Nanobody substitutions at the surface of an Asgard ArsR family regulator

The surface this nanobody covers is made of a helix, the strands beside it and a neighbouring loop, with hydrophobic side chains set among charged ones. The target is an ArsR family transcriptional regulator from the Asgard group, possibly just one domain of it. All the structures and outcomes here come from computation, and none has been measured.

Target sequence: MSETWTAIPLRNLIVSILRKRHGVILNDELNRAVRKEWGKEPSRSEMNAALMQLEINGIVHVSQITKTKRRIEIIKDGLEFLAVDED

Starting nanobody: QVQLQESGGGLVQAGGSLRLSCAASGIISSSNSMAWYRQTPGKQRERIAIILSGDRTYYVDSVKGRFTISRDDAKNTMYLQMNSLIPEDTAVYYCNLREIRGRRITRFWGRGTQVTVSS

Predicted complex (target, then binder):
């Protein structure tokens, strides 16, 4: 069953949140922002999968700043998220 | 300027193993990822494995469990261990580096190395 008419895909929501936050967010803040917009907090597995796909496609960069905190940063290719990846 | 050189390709019987290497020369920012692509004639180049910052890895389903990507940052070298090879793995394998500087991506490619798996 598609969720497209009641929710947007998590990957698209993450990019939307990043754009509102000037392209940078910490993982805990991202989880809270997703909960606010999505109506539920994503599971660790869901968040990791979405972030991995964004990172694989060159849309975000994820860096570890402490053992428990990661920085998620939109990169230049991610500013054109809807464009086809021409890598 | 970064240059990439693949090595380790060749002819191998089905069920066999090969280890590919990709040596990177030049100064590389710590914000980078490396990947292996492969291409057969008449088909689009396919990314089959990627190693991201923090050594996180991803594989396409067709190679999961058989191929292992790794890197040695001290030598600026990436590896692809290919086990349980099948004829469908026959392709030219390309090394790719994505370097991130100030939210910009620069991409570098090797020249490729042929892998041929005979039945």
């Amino acid at each position: 069953m598609s969720e497209t008419w009641t929710a947007i895909p998590l990957r698209n929501l993450i990019v939307s949140i990043l754009r509102k936050r000037h392209g940078v967010i910490l993982n805990d803040e991202l989880n809270r922002a997703v909960r606010k917009e999505w109506g539920k907090e994503p599971s660790r597995s869901e968040m990791n999968a979405a972030l991995m796909q964004l990172e694989i496609n060159g849309i975000v960069h994820v860096s570890q700043i402490t053992k428990t905190k990661r920085r998620i940063e939109i990169i230049k290719d991610g500013l054109e998220f809807l464009a086809v990846d021409e890598d | 300027q970064v240059q990439l050189q693949e090595s380790g390709g060749g002819l191998v019987q089905a069920g066999g193993s090969l280890r590919l290497s990709c040596a990177a020369s030049g100064i590389i920012s710590s914000s980078n990822s490396m990947a292996w692509y492969r291409q057969t004639p008449g088909k689009q180049r396919e990314r089959i494995a990627i190693i991201l910052s923090g050594d996180r890895t991803y594989y396409v389903d067709s190679v999961k469990g058989r191929f292992t990507i790794s890197r040695d940052d001290a030598k600026n070298t990436m590896y692809l261990q290919m086990n349980s090879l099948i004829p469908e793995d026959t392709a030219v394998y390309y090394c790719n580096l994505r370097e991130i500087r100030g939210r910009r991506i620069t991409r570098f490619w090797g020249r490729g190395t042929q892998v041929t798996v005979s039945s």

Numbering runs sequentially along each chain, not by an antibody scheme. At the start, the binder's framework Arg47 and CDR2 residues Ile50, Leu52, Arg56 and Tyr58 face the target's helix around Met52, Glu55 and Ile56. CDR3 runs from that helix across the target's His61 to its loop at Ile75, Lys76 and Asp77. Each design is built on the best so far, the incumbent, and compared with it.

The first design combines L52V, G54F, R103F and R107E, and in silico its affinity falls far below the incumbent's. No reliable pose emerges. In CDR3, Arg103 and Arg107 form salt bridges with the target's Glu73 and Asp77, which neither phenylalanine nor glutamate can reproduce. Valine also shortens the CDR2 side chain lying against the target's Met52 and Glu55, so the blame cannot be assigned.

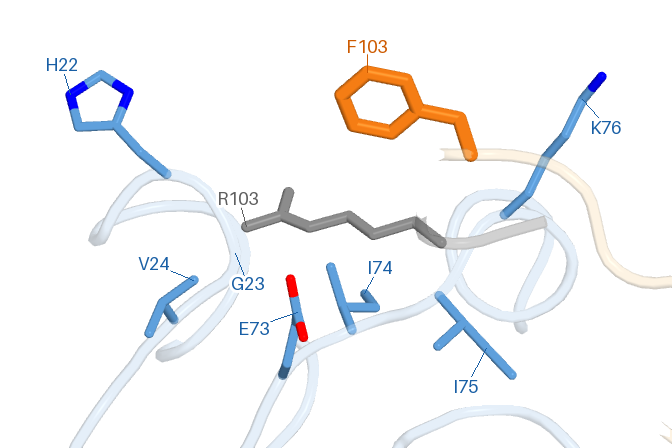
R103F, overlaid on the earlier pose near the target's Gly23, Glu73 and Lys76, with the old side chain gray, the new one orange and target residues blue. Dashes in these pictures mark polar contacts in a single prediction; the description keeps to bonds found in a majority of the models.

In the N32Y, I100L, G102R variant, the binder's predicted hold is much weaker, and its placement is uncertain. Ile100 in CDR3 rests on the target's His61 and Ile75, while Asn32 and Gly102 have no steady partner. Larger residues at those two positions might disturb the loops, but the contacts do not settle it.

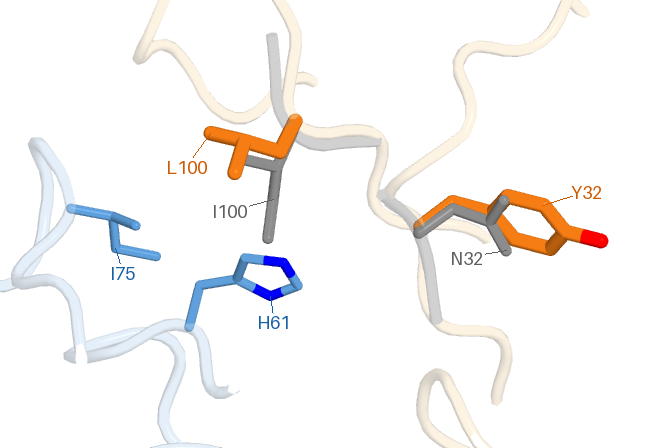
I100L and N32Y, overlaid on the earlier pose beside the target's His61 and Ile75.

With S31N, I50K and Y58W, the binder is expected to bind far less tightly, with no dependable pose. Ser31 in CDR1 only grazes the target's His61, whereas Ile50 and Tyr58 both lie against the target's Ile56. Putting a charged lysine on that hydrophobic side chain is a plausible cost, as is the bulk of tryptophan.

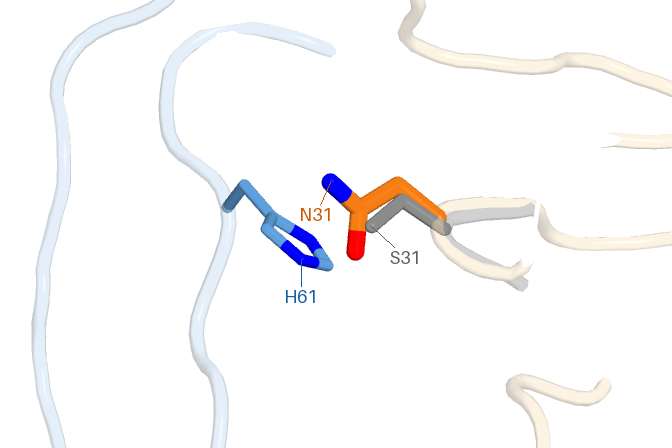
S31N, overlaid on the earlier pose near the target's His61.

With G54L and I105V, the predicted affinity rises, and this design becomes the incumbent. Gly54 in CDR2 has no steady contact, but leucine reaches the target's Arg70, whose long stem offers some nonpolar surface. In CDR3, valine keeps the contact with the target's Ile75 and trades Gly58 for Lys76. The gain comes even though the binder's Arg56 now sits near the like-charged target Arg70, and either substitution could be responsible.

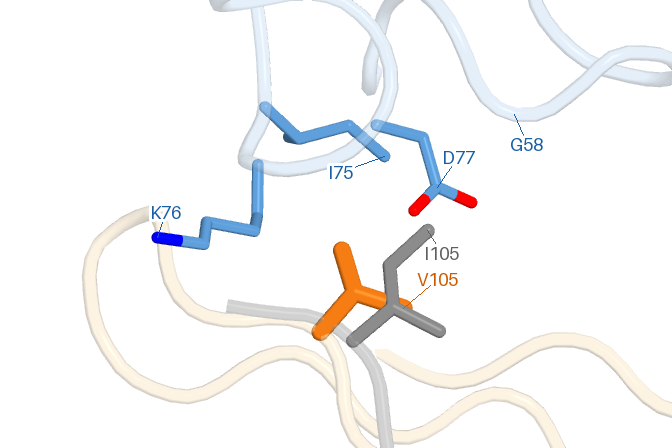
I105V with the target's Gly58, Ile75, Lys76 and Asp77.

For L54I alone, the computed result is a loss of binding relative to the incumbent. Isoleucine still meets the target's Arg70 and adds Ser63, so the contacts do not explain the drop. Branching next to the backbone may suit this part of CDR2 less well than leucine's shape does.

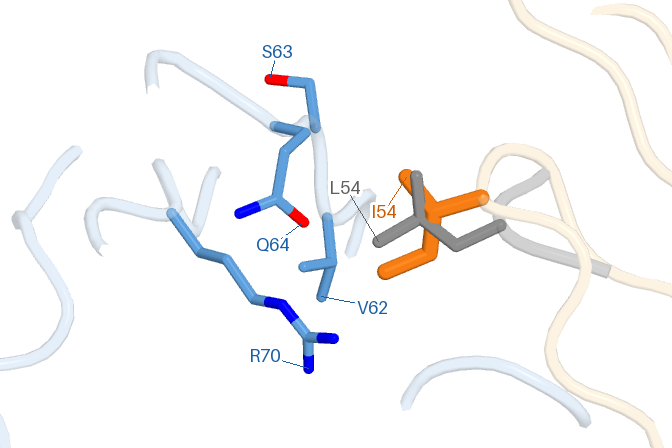
L54I with the target's Val62, Ser63, Gln64 and Arg70.

If S31Q, I50F and V105E are applied, predicted binding goes down sharply and the pose is unresolved. Glutamate replaces a valine lying on the target's Ile75 and Lys76, bringing a negative charge to a partly hydrophobic spot near the target's Asp77. Phenylalanine at 50 may also crowd the target's Ile56.

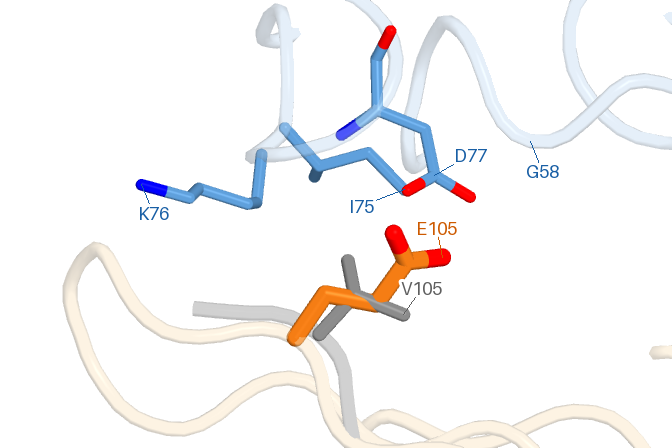
V105E, overlaid on the earlier pose among the target's Gly58, Ile75, Lys76 and Asp77.

In silico, the L52F, L54F, I100F variant's affinity declines relative to the incumbent. Phe52 and Phe100 keep the partners of the residues they replace, while Phe54 leaves the target's Arg70 for Val62, Ser63 and Gln64. The binder's Arg56 escapes its like-charge neighbour, but its Arg103 loses the salt bridge to the target's Glu73. The rings seem to be accommodated at some cost to the overall fit.

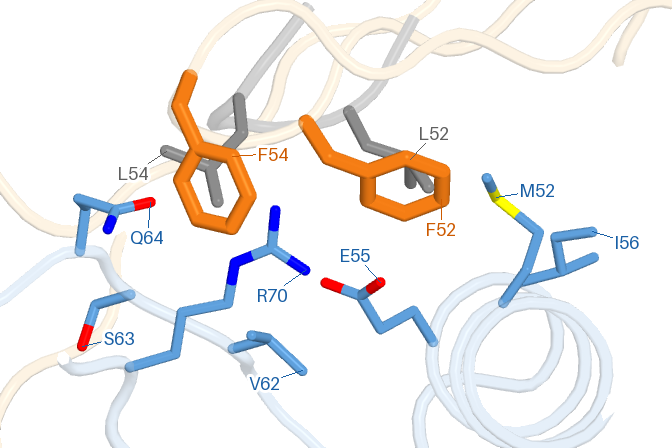
L54F and L52F with the target's Met52, Glu55, Ile56, Val62 to Gln64 and Arg70.

In the V105M variant, the modelled hold on the target is stronger, making it the new incumbent. Methionine stays on the target's Ile75 and reaches Gly58 in place of Lys76. The binder's Arg103 gains a hydrogen bond to the backbone of the target's Gly23, while its Arg107 loses the salt bridge to the target's Asp77. A longer, flexible hydrophobic side chain apparently fits better in this setting.

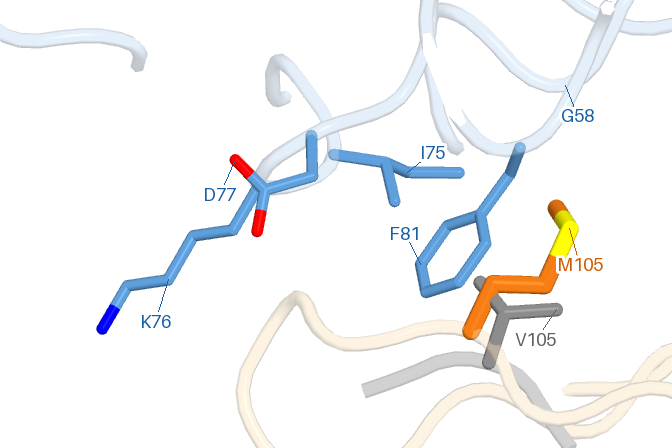
V105M with the target's Gly58, Ile75, Lys76, Asp77 and Phe81.

With R103G and M105V, the binder is expected to bind less tightly. Glycine keeps the backbone hydrogen bond to the target's Lys76, but gives up arginine's bonds to the target's His22 and Gly23 backbone and its contact with Glu73. Valine touches only the target's Ile75. Since M105V undoes the previous gain, the glycine's own cost is unclear.

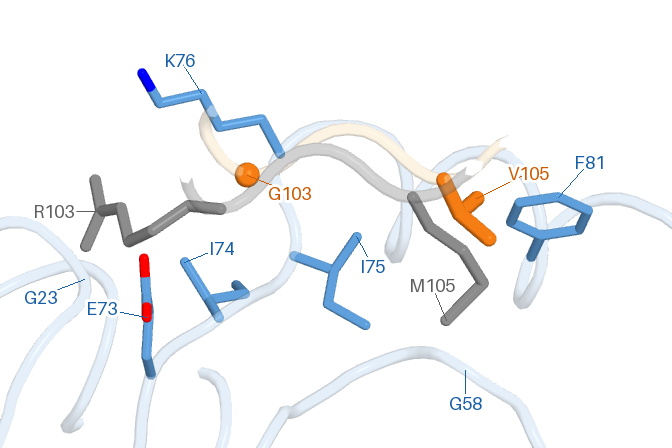
R103G and M105V with the target's Gly23, Gly58, Glu73, Ile75 and Lys76.

With T57S, Y58T and R107Y, the computed affinity falls steeply and the binder shifts on the target. Position 57 still just brushes the target's Met52, and Thr58 meets Met52 and Ile56 as tyrosine does, though with less surface to offer. Arg107, paired in the incumbent with the target's Asp85, gives way to a tyrosine with no steady contact. The binder's Arg103 also loses the target's Gly23 and Glu73, perhaps because of the shift.

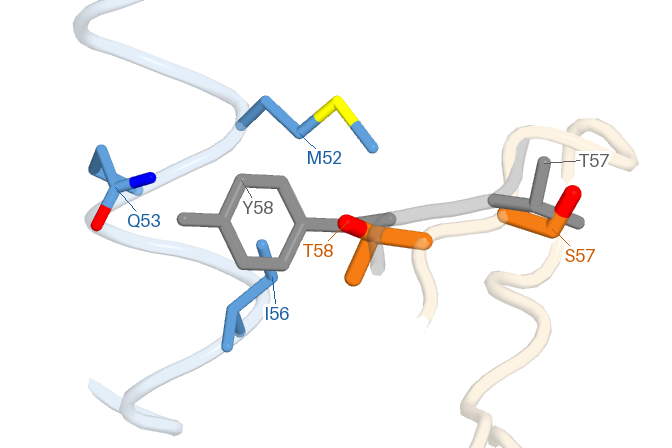
Y58T and T57S with the target's Met52, Gln53 and Ile56.

For I100L with R103E, the predicted result is a large loss, and no convincing pose is found. Leucine reshapes the side chain on the target's His61 and Ile75. Glutamate places a negative charge where arginine meets the target's Glu73 and nearby backbone, making repulsion a reasonable suspect.

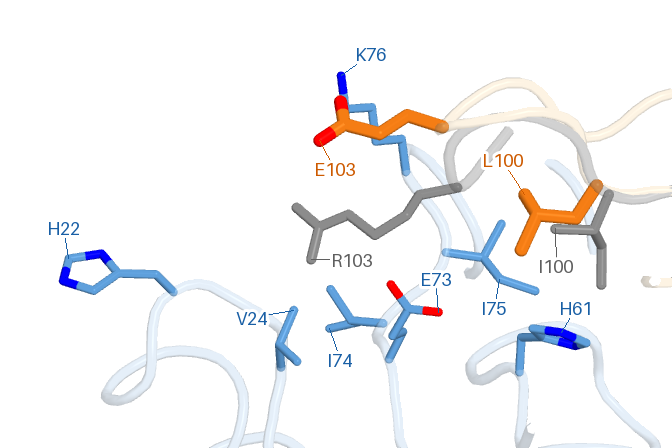
R103E and I100L, overlaid on the earlier pose near the target's His22, His61, Glu73 and Ile75.

If R56W, T57L, R98N and I100L are applied, modelled binding drops a long way, leaving no trustworthy pose. In the incumbent, Arg56 forms a salt bridge with the target's Glu55, and Arg98 in CDR3 bonds to the backbone of the target's Glu55 and Ile56 while pairing with Asp85. Tryptophan and asparagine supply neither charge, which probably matters, though the two leucines may contribute.

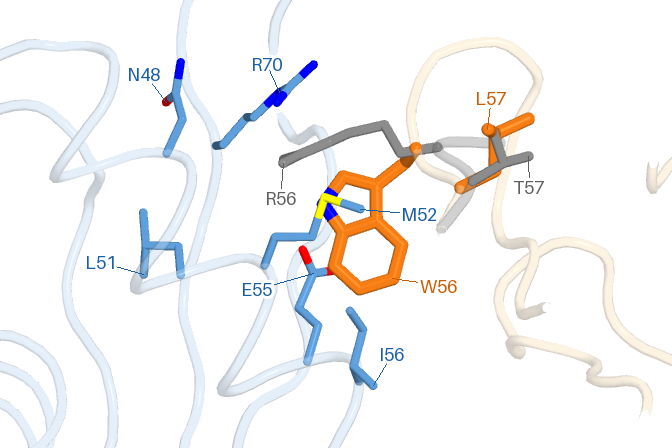
R56W and T57L, overlaid on the earlier pose beside the target's Met52, Glu55, Ile56 and Arg70.

In silico, the L52V, M105L variant's affinity declines greatly. Val52 still covers the target's Glu55 and Ile56 and adds Met52, while Leu105 keeps the target's Ile75 but loses Gly58. The binder's Arg47 and Ser53 gain hydrogen bonds to the target's helix, and its Ser31 and Arg103 lose theirs to the target's His61 and Gly23. This mixed exchange does not explain so large a drop.

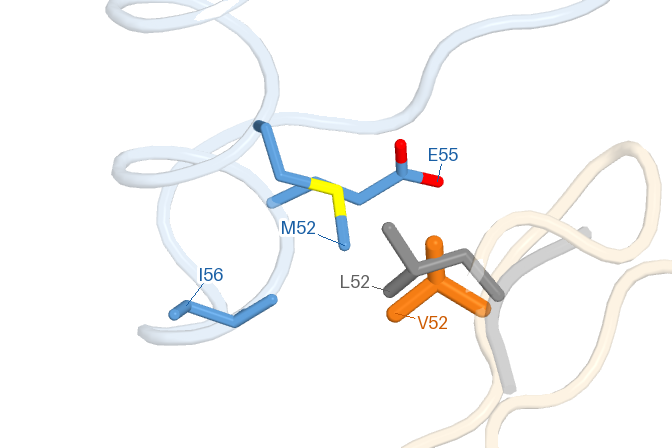
L52V with the target's Met52, Glu55 and Ile56.

In the I100L, R103G, M105V variant, the predicted hold is far weaker, with no settled pose. The R103G and M105V pair gives a milder loss against the same incumbent, so adding leucine hurts in this background. Perhaps CDR3 cannot absorb a new shape at the target's His61 and Ile75 when both other side chains are trimmed.

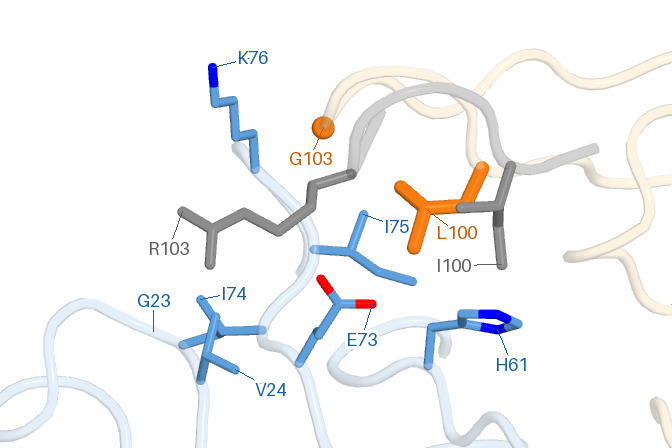
R103G and I100L, overlaid on the earlier pose near the target's Gly23, His61, Glu73 and Ile75.

With Y58H, R98K and I100L, the binder is expected to bind much less tightly, and it cannot be placed reliably. Histidine offers a smaller ring to the target's Met52 and Ile56. Lysine keeps Arg98's charge but lacks the broad guanidinium group that bonds to the target's Glu55 and Ile56 backbone. That is a plausible cause, although it is not isolated.

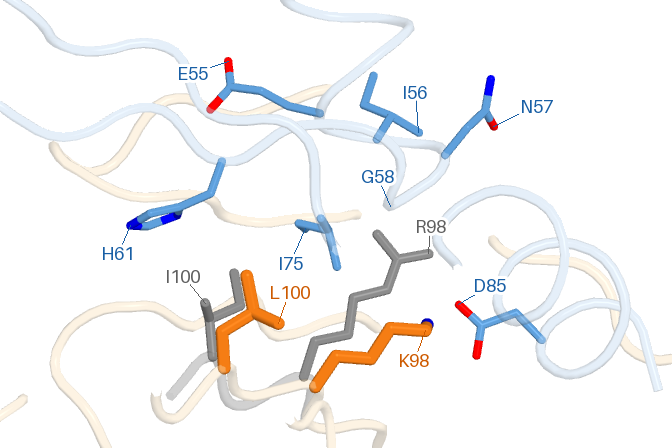
R98K and I100L, overlaid on the earlier pose near the target's Glu55, Ile56, His61, Ile75 and Asp85.

With I50V, S53Y and R103Y, the predicted affinity falls heavily and the pose is again uncertain. Ile50 only skims the target's Ile56 here, but Ser53 in CDR2 hydrogen-bonds to the backbone of the target's Val62, where a tyrosine may not fit. The other tyrosine replaces the arginine that meets the target's His22, Gly23 and Glu73.

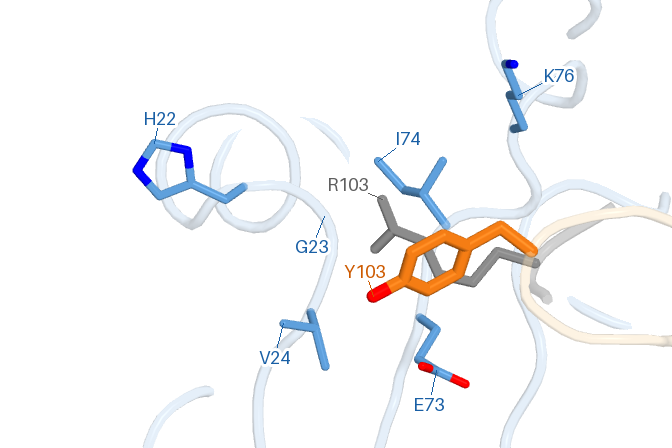
R103Y with the target's His22, Gly23, Glu73 and Lys76.

For S31I, I100L and R103G, the computed result is a gain, and this design takes over as incumbent. Ile31 gives up serine's hydrogen bond to the target's His61, but the binder's Asn32 now makes one. Leu100 lies on the target's His61 and Ile75. Gly103 keeps its backbone bond to the target's Lys76, and the binder's Gly102 adds another. The Arg103 side chain is therefore dispensable here. Compared with the I100L, R103G, M105V design, this one has Ile31 and keeps Met105, and either or both could account for the difference.

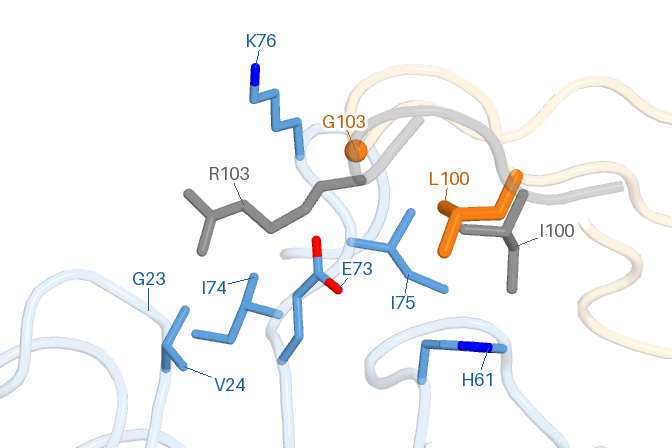
R103G and I100L with the target's Gly23, His61, Glu73, Ile75 and Lys76.

If S30T, Y58H, G102R and M105V are applied, predicted binding goes up, and the incumbent changes again. Thr30, like serine, only grazes the target's His61, and His58 keeps the target's Ile56 while releasing Met52. Arg102 retains the backbone bond to the target's Lys76. Val105 exchanges the target's Gly58 for Phe81 and stays on Ile75, which the binder's Leu100 now leaves. The new hydrophobic contact may help, but no single substitution can be credited.

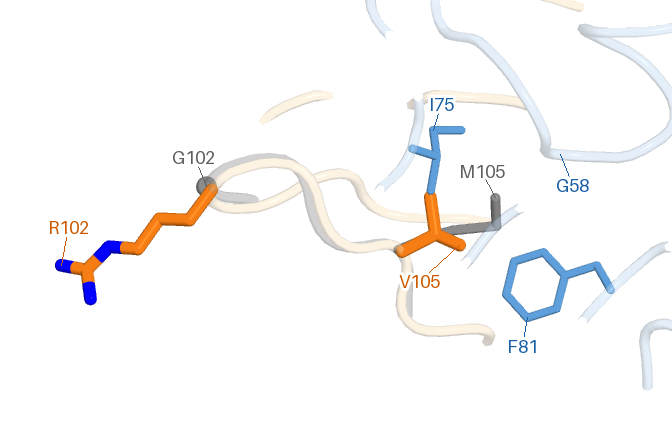
M105V and G102R with the target's Gly58, Ile75 and Phe81.

In silico, the L52I, R56Y, R98S variant's affinity declines drastically, with no credible pose. Isoleucine alters the side chain spanning the target's Met52, Glu55 and Ile56. Tyrosine removes the charge near the target's Arg70 but also the salt bridge to Glu55, and serine is probably too short for Arg98's bonds to the target's helix backbone.

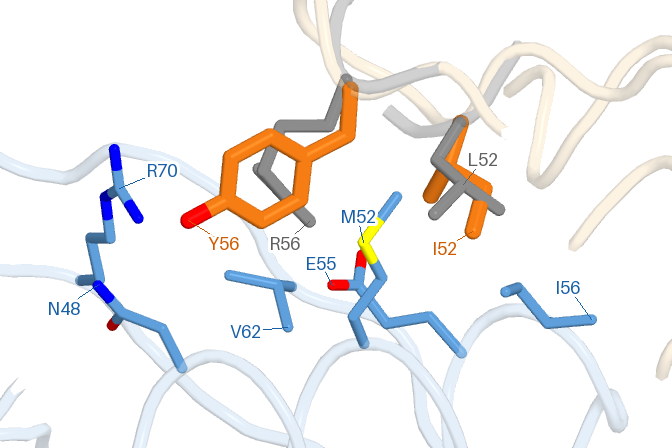
R56Y and L52I, overlaid on the earlier pose near the target's Met52, Glu55, Ile56 and Arg70.

The best design overall is thus the one completed by S30T, Y58H, G102R and M105V. Relative to the start it carries S30T, S31I, G54L, Y58H, I100L, G102R, R103G and I105V, and it is predicted to bind far better, with a confidently modelled interface.

Final nanobody: QVQLQESGGGLVQAGGSLRLSCAASGIISTINSMAWYRQTPGKQRERIAIILSLDRTHYVDSVKGRFTISRDDAKNTMYLQMNSLIPEDTAVYYCNLRELRRGRVTRFWGRGTQVTVSS

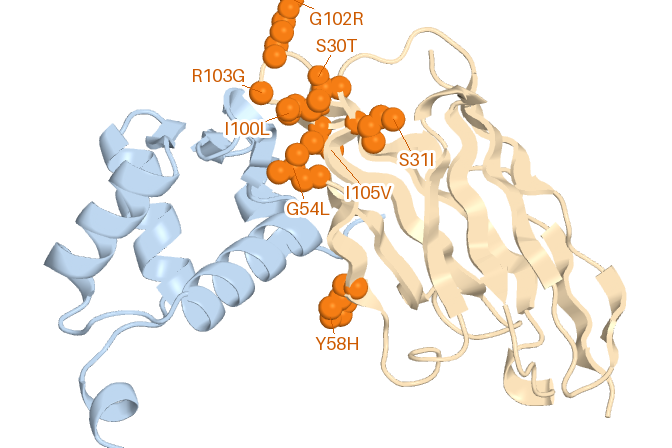
The final complex, with the target pale blue, the binder pale orange and side chains that differ from the start as orange spheres.

Against the target's helix, the predictions favor hydrophobic cover from the binder's Ile50 and Leu52, with a tyrosine or histidine ring at 58 on the target's Ile56. They also favor keeping Arg56 for the target's Glu55 and Arg98 for the helix backbone. Every design that replaces either arginine does far worse, though always with other substitutions present. Along the strands, the favored binder residues are a small Ser53 bonding to the target's Val62 backbone, leucine over isoleucine at 54 against the target's Arg70, and Asn32 with an aliphatic residue at 100 around the target's His61.

At the target's loop, the predictions favor backbone hydrogen bonds from binder positions 102 and 103 to Lys76, and the binder's Arg104 lying on Lys76 and pairing with Asp77. Position 105 wants methionine or valine on the target's Ile75, depending on its neighbours. The combinations to avoid are those that put glutamate in CDR3, lysine at 50, valine at 52 or several new aromatic rings in the interface. Leu100, Gly103 and Val105 all appear in both heavy predicted losses and the best design, so they are best judged together with the residues around them.